Student: The target is a TNase-like domain-containing protein from Actinomycetota.

Target sequence: MARRLVGLLLLLASCSAHQVQLTVQAPATFSSEPGGYEDVTVIRVIDGDTVEVRIEAVTPGPGAGFGEVGEEHRVRLIGIDTPETVKPASPVECFGKEASAAAEALLGGQQVRLVKDVEEVDGFERLLRYVYIGDELANARLVANGYAHAYTYPPNVRHSQLFVQLEHDARVGNRGLWSADTCNGED

Starting nanobody: QVQLVETGGGLVQAGGSLRLSCAASGNTPIIYFMGWYRQAPGKQRELVAAIMILGEKYYADSVQGRFTISRDNAKNAVYLQMNSLTPEDTAVYFCNANFYPSGRGHEQYFYWGQGTQVTVSS

Folding the sequences together gives this model.
């Protein structure tokens, strides 16, 4: 009978991993958009402010871009900036994996609507969009729960005042990256 | 507290010109961009022109070639030269500034002026 060596029991210190907290709702602003949008399926969440989608339908109007049904695109969420996790030559930032997990929980595999602002694409060929789950602005929800900074860059500024207010509220509420238990606002 | 003060609005005939000025006062952090929005009756407020801290400019398609934005960083001031005005340019024009946070203790702020009326008669 071969005796199995009973190795030293390694106590895995289970530090509480951050659990995604998306309990703060964003305003439902879809009805205030100028008309036109793209219905998409989120194929993959790349990081907290970038997803890959497939276009399923296009309703014409100022909020619809030039993408066609069946095309797959990377989408950059307008007006927000999450801590980096996957950017080449950049270190992983505090709360970057948590922001990616929040975006995955919110958007992964979902049917959503895309609404453009002024510009179709950024310099990396990503669609620039607001992302709606029903009437709720997902961009705003990530900010409100402390997974993203507000990031204002003209001309795509239709919701920037909302995002700045929501970041303020998240800071005051010590949510997500603003908590002393996580990053204390240091990313 | 930051305050934005607009001047230069008024009544002008179609084809005329106006120059809007806006200055930020108070203890201002680094200003990321300054700009002008407008709101016509029954319409949403729209971005007309913006100028970034490093001088990059944006213009709405409806004003491209007619309006020129500039800034004086030493005065924290922004100017909008509006030429070849049409009745469709009639609106309340709002100065806007977004202050970029310097360090972790500062958050971004959106500040608005009170607005100045521009009326273009046909």

Tutor: All structures and binding effects here are computed, not measured.

Student: Numbering each chain sequentially, the first trial changes the binder's Y to T at position 32, Y to N at position 58 and F to R at position 110. What happens?

Tutor: The starting design has no reliable pose, so their original contacts are unknown. The variant ranks worse and also lacks a dependable placement, leaving the cause unclear.

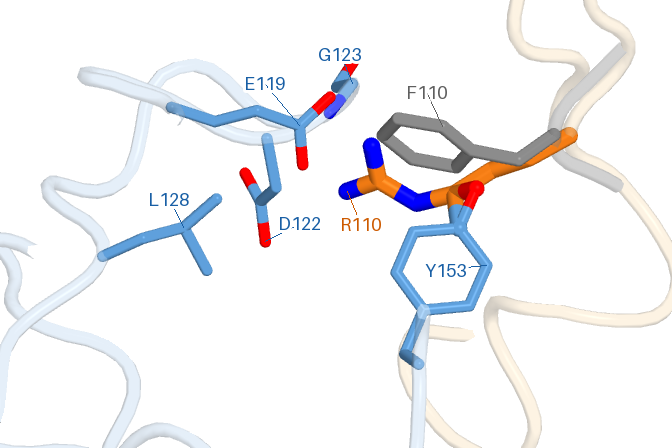
F to R at position 110 near target E119, D122 and Y153, with the old side chain gray, the new orange and the target blue. Only one of the repeated predictions is pictured each time, with dashes for its possible hydrogen bonds; a bond that most other predictions lack is treated as absent in the text.

Student: What about M to E at position 52, in CDR2?

Tutor: M52's partners are likewise unknown. Computed binding goes down, with no trustworthy pose to explain why.

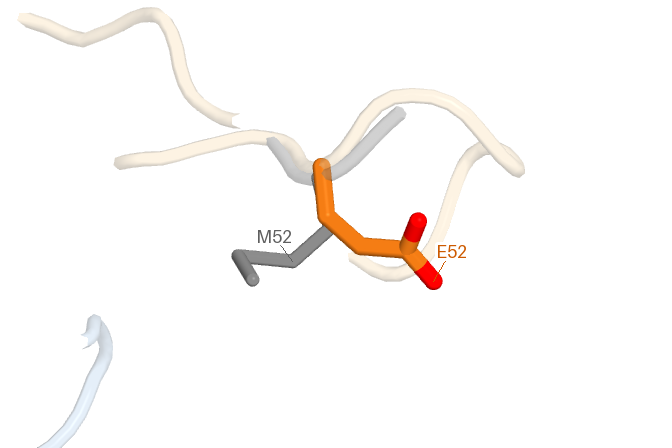
M to E at position 52, with no target residue close enough to draw.

Student: And H to R at position 106, in CDR3?

Tutor: H106 has no established contacts either. This is predicted to strengthen binding and becomes the template. A pose emerges with R106 grazing target H149, E167 and R171, though such light contacts hardly explain the gain.

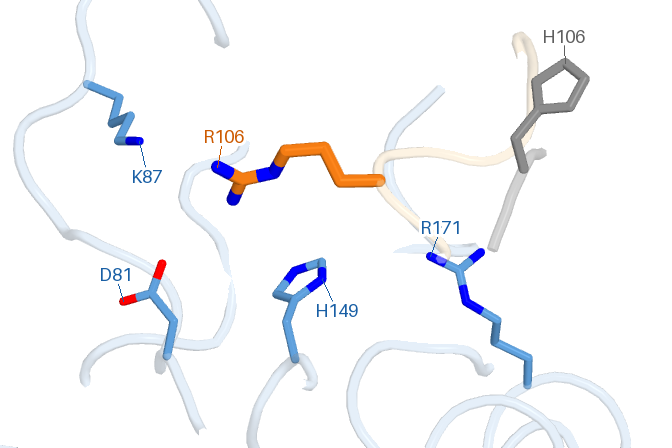
H to R at position 106 near target D81, H149 and R171.

Student: Next come L to D at position 54, G to S at position 105 and F to M at position 110.

Tutor: L54 has no steady contact, G105 brushes target R171 and G185, and F110 rests on target T152, S160, Q161 and V164. The trio ranks far better and is carried forward. M110 keeps all but T152, while D54 and S105 make no lasting contact. Binder R106 now leans on target H149, and binder Q108 loses a hydrogen bond to target A150's backbone. Flexible methionine may fit more comfortably, but no substitution can be credited alone.

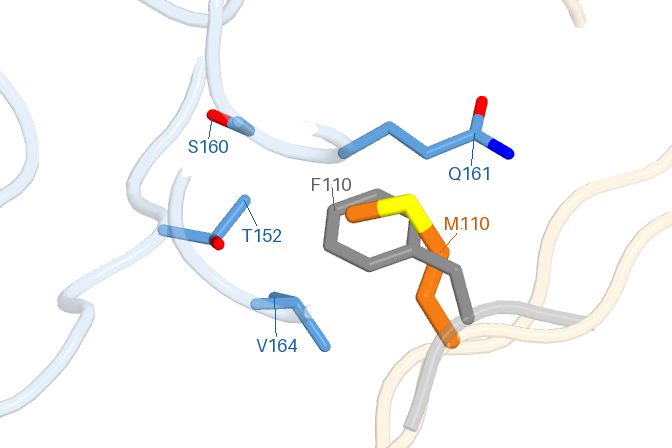
F to M at position 110 beside target T152, S160, Q161 and V164.

Student: How about F to V at position 33, Y to L at position 58 and R to W at position 106?

Tutor: F33 lies against target T152 and P154, Y58 against P155, and R106 contacts H149 and forms a salt bridge with D81. Computed binding drops sharply, and the pose becomes uncertain. Losing the rings against proline, the charge pair, or both could be responsible.

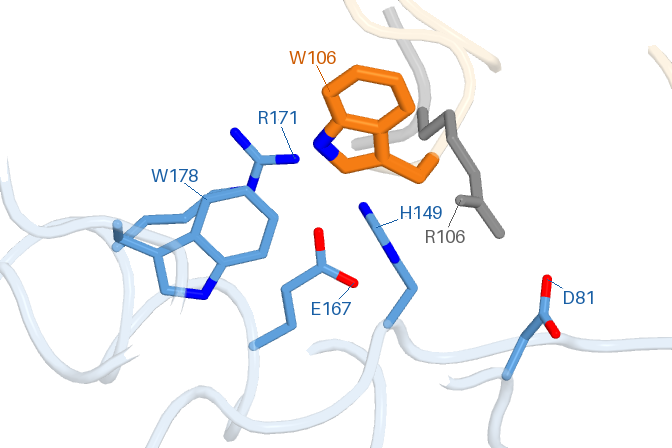
R to W at position 106 near target D81, H149 and E167.

Student: What does Y to R at position 32, in CDR1, do?

Tutor: Y32 only skims target T152. The substitution is expected to hurt badly, leaving no reliable pose. So slight a contact does not explain this, though a long, positive side chain may be unwelcome here.

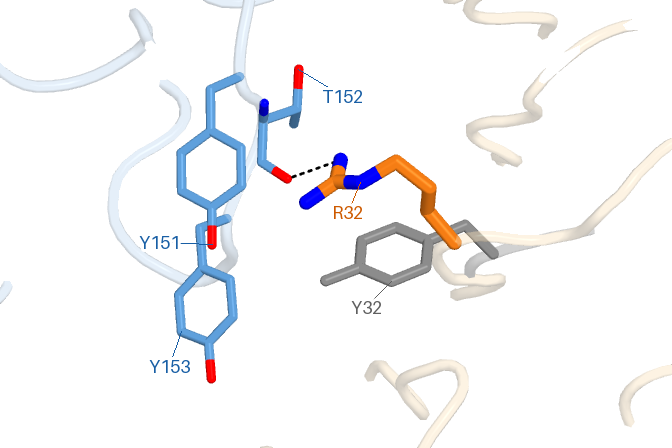
Y to R at position 32 beside target Y151, T152 and Y153.

Student: And F to K at position 33?

Tutor: F33 covers target T152 and P154. The variant ranks far worse and cannot be placed with confidence. Lysine may put an unpaired charge against the proline's nonpolar ring.

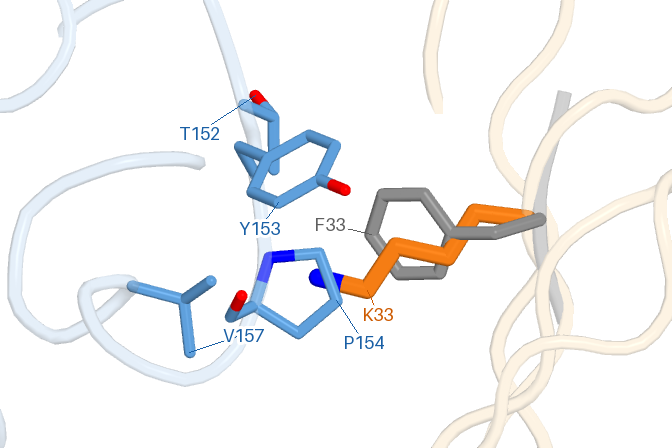
F to K at position 33 beside target T152, Y153 and P154.

Student: What about M to H at position 110?

Tutor: M110 nestles against target S160, Q161 and V164. Histidine is predicted to weaken binding greatly, and no dependable pose remains. Its polar ring probably suits the valine less than methionine or phenylalanine does.

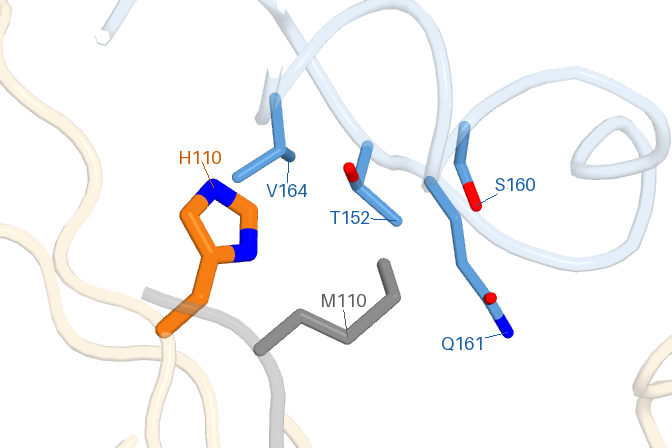
M to H at position 110 beside target S160, Q161 and V164.

Student: Suppose M to H at position 110 comes with E to K at position 56 and E to A at position 107?

Tutor: Besides M110's contacts, E56 hydrogen-bonds to target Y153, while E107 hydrogen-bonds to target H168 and forms a salt bridge with R171. This underperforms heavily in silico. K56 pairs with target E119, A107 has no steady partner, and H110 shifts to target T152. Binder Q108 and W112 lose their packing on target V164 and Q161. Histidine, costly alone, may account for much of the drop.

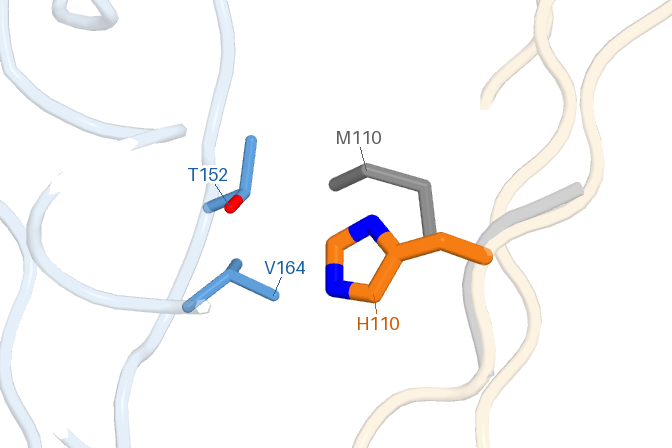
M to H at position 110 near target T152 and V164.

Student: And E to G at position 107 alone?

Tutor: That removes E107's bonds to target H168 and R171. Computed binding goes up, making this the template. G107 only brushes target E167, R171 and W178, and binder R106 leaves H149. However, binder Y100 gains a hydrogen bond to target A150's backbone, and binder Q108's backbone gains one to E167. Glycine may let the loop settle in a way that outweighs the lost salt bridge.

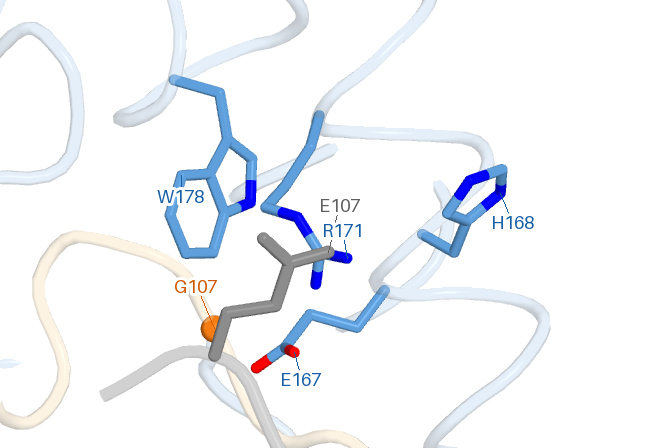
E to G at position 107 near target E167, H168, R171 and W178.

Student: What about Y to F at position 58?

Tutor: Y58 sits on target P155. Predicted binding is about unchanged, so the template stays. F58 contacts target Y153, P154 and P155, while binder Y100 loses its hydrogen bond. The ring seems to matter more than the hydroxyl.

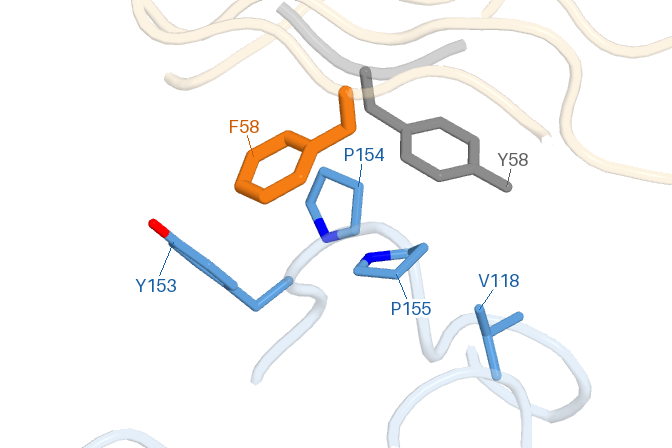
Y to F at position 58 beside target Y153, P154 and P155.

Student: And G to S at position 107?

Tutor: G107 lies lightly against target E167, R171 and W178. Serine ranks worse. It presses on R171, and binder R106 picks up target H149 and D187, but binder Y100's bond to A150 disappears. Even a small side chain may shift the loop unfavorably.

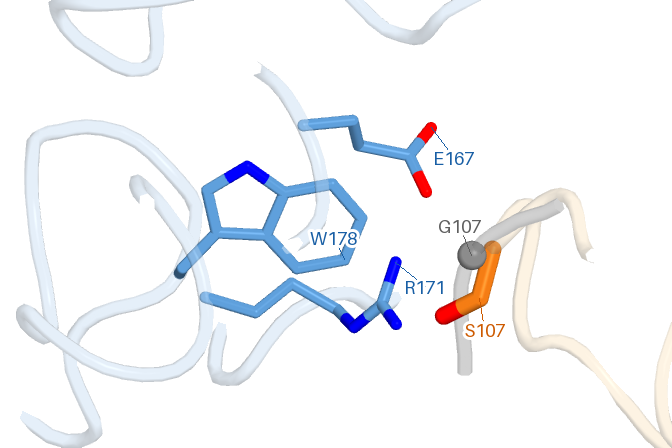
G to S at position 107 near target E167, R171 and W178.

Student: Now take Y to E at position 32, F to N at position 33 and E to K at position 56.

Tutor: In this template Y32 hydrogen-bonds to target T152's backbone, F33 contacts T152 and P154, and E56 grazes Y153. The variant ranks about the same and is not kept. N33 takes over the backbone bond and still touches P154, while E32 and K56 make only glancing contacts. The binder gains packing on target V118, Y151 and T152 but loses some on Q161 and V164, so gains and losses may cancel.

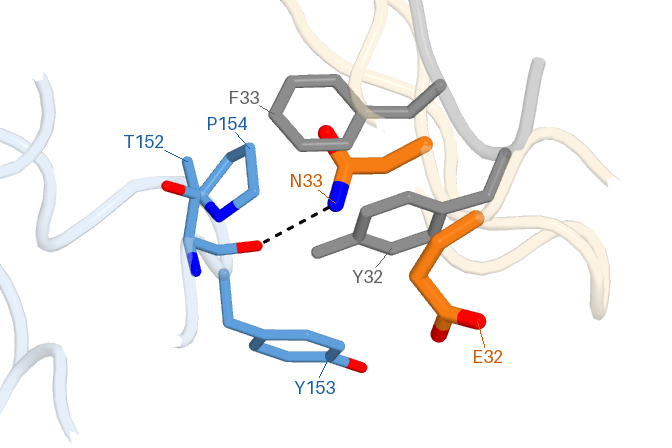
F to N at position 33 and Y to E at position 32 beside target T152, Y153 and P154.

Student: What does Y to K at position 100 do?

Tutor: Y100 hydrogen-bonds to target A150's backbone. The substitution is expected to hurt. K100 finds no stable partner, suggesting that flexible lysine cannot replace a hydroxyl held in place by a ring.

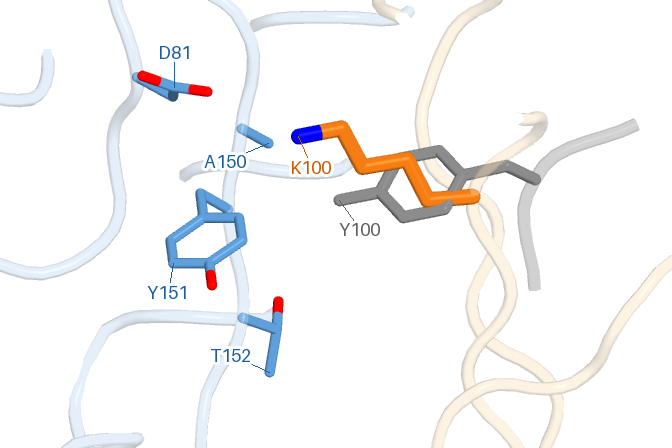
Y to K at position 100 near target A150, Y151 and T152.

Student: And M to W at position 52?

Tutor: M52 rests on target Y153 and P154. Tryptophan underperforms in silico. It touches the same residues, but binder Y32 and Y100 lose their hydrogen bonds to the target backbone. Its bulk may nudge the binder out of position.

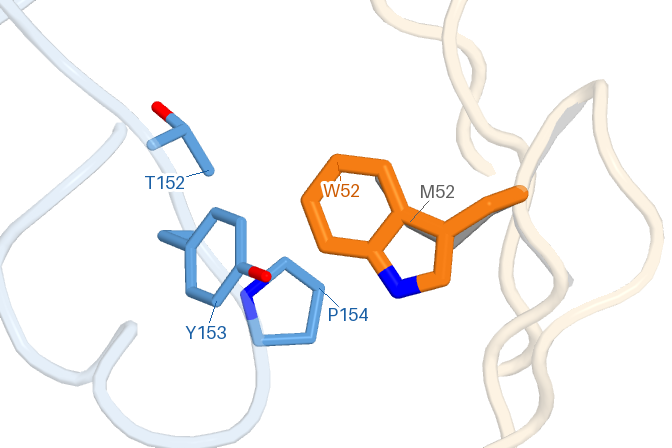
M to W at position 52 beside target T152, Y153 and P154.

Student: What about Y to H at position 100, S to D at position 105 and G to D at position 107?

Tutor: Y100 bonds to target A150, S105 now touches target E186, and G107 skims E167, R171 and W178. Computed binding falls steeply, with no reliable pose. The aspartates may be repelled by target E186 and E167, and histidine may not reach A150, but these effects cannot be separated.

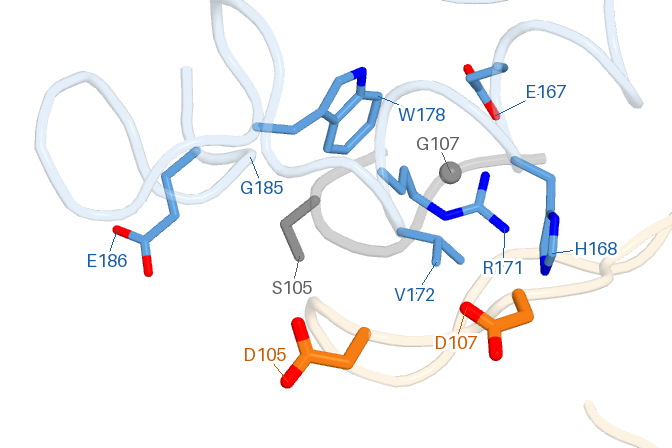
G to D at position 107 and S to D at position 105 near target E167, R171 and E186.

Student: Which design ranks best overall?

Tutor: The template carrying D54, S105, R106, G107 and M110. It ranks far better than the start and has a confidently predicted interface.

Final sequence: QVQLVETGGGLVQAGGSLRLSCAASGNTPIIYFMGWYRQAPGKQRELVAAIMIDGEKYYADSVQGRFTISRDNAKNAVYLQMNSLTPEDTAVYFCNANFYPSGRSRGQYMYWGQGTQVTVSS

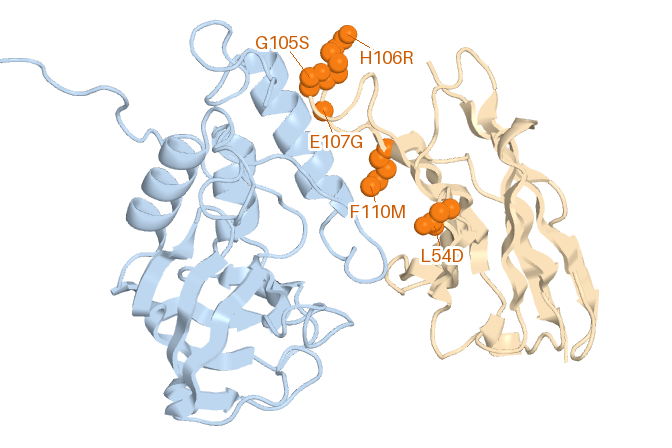
The whole final complex, with the target pale blue, the binder pale orange and side chains differing from the start as orange spheres.

Student: So what does this target want from a binder?

Tutor: The predictions favor nonpolar cover for the target's loop from Y153 to V157, supplied by binder F33, A50, M52 and Y58 and framework Y37 and L47. Phenylalanine also serves at 58, and asparagine at 33 is tolerated in one combination. The target backbone at A150 and T152 takes hydrogen bonds from binder Y100, Y32 and Q108.

Binder M110 and W112 meet the target helix around Q161, and binder Y109 bonds to target R171. Binder R104 pairs with target D81 and D187, though these last roles are not tested by substitution. Arginine is favored over histidine at 106, despite having no steady final contact, and glycine is preferred at 107.

The predictions argue against arginine at 32, lysine at 33 or 100, tryptophan at 52, histidine at 110 and, less certainly, added negative charge at 105 and 107.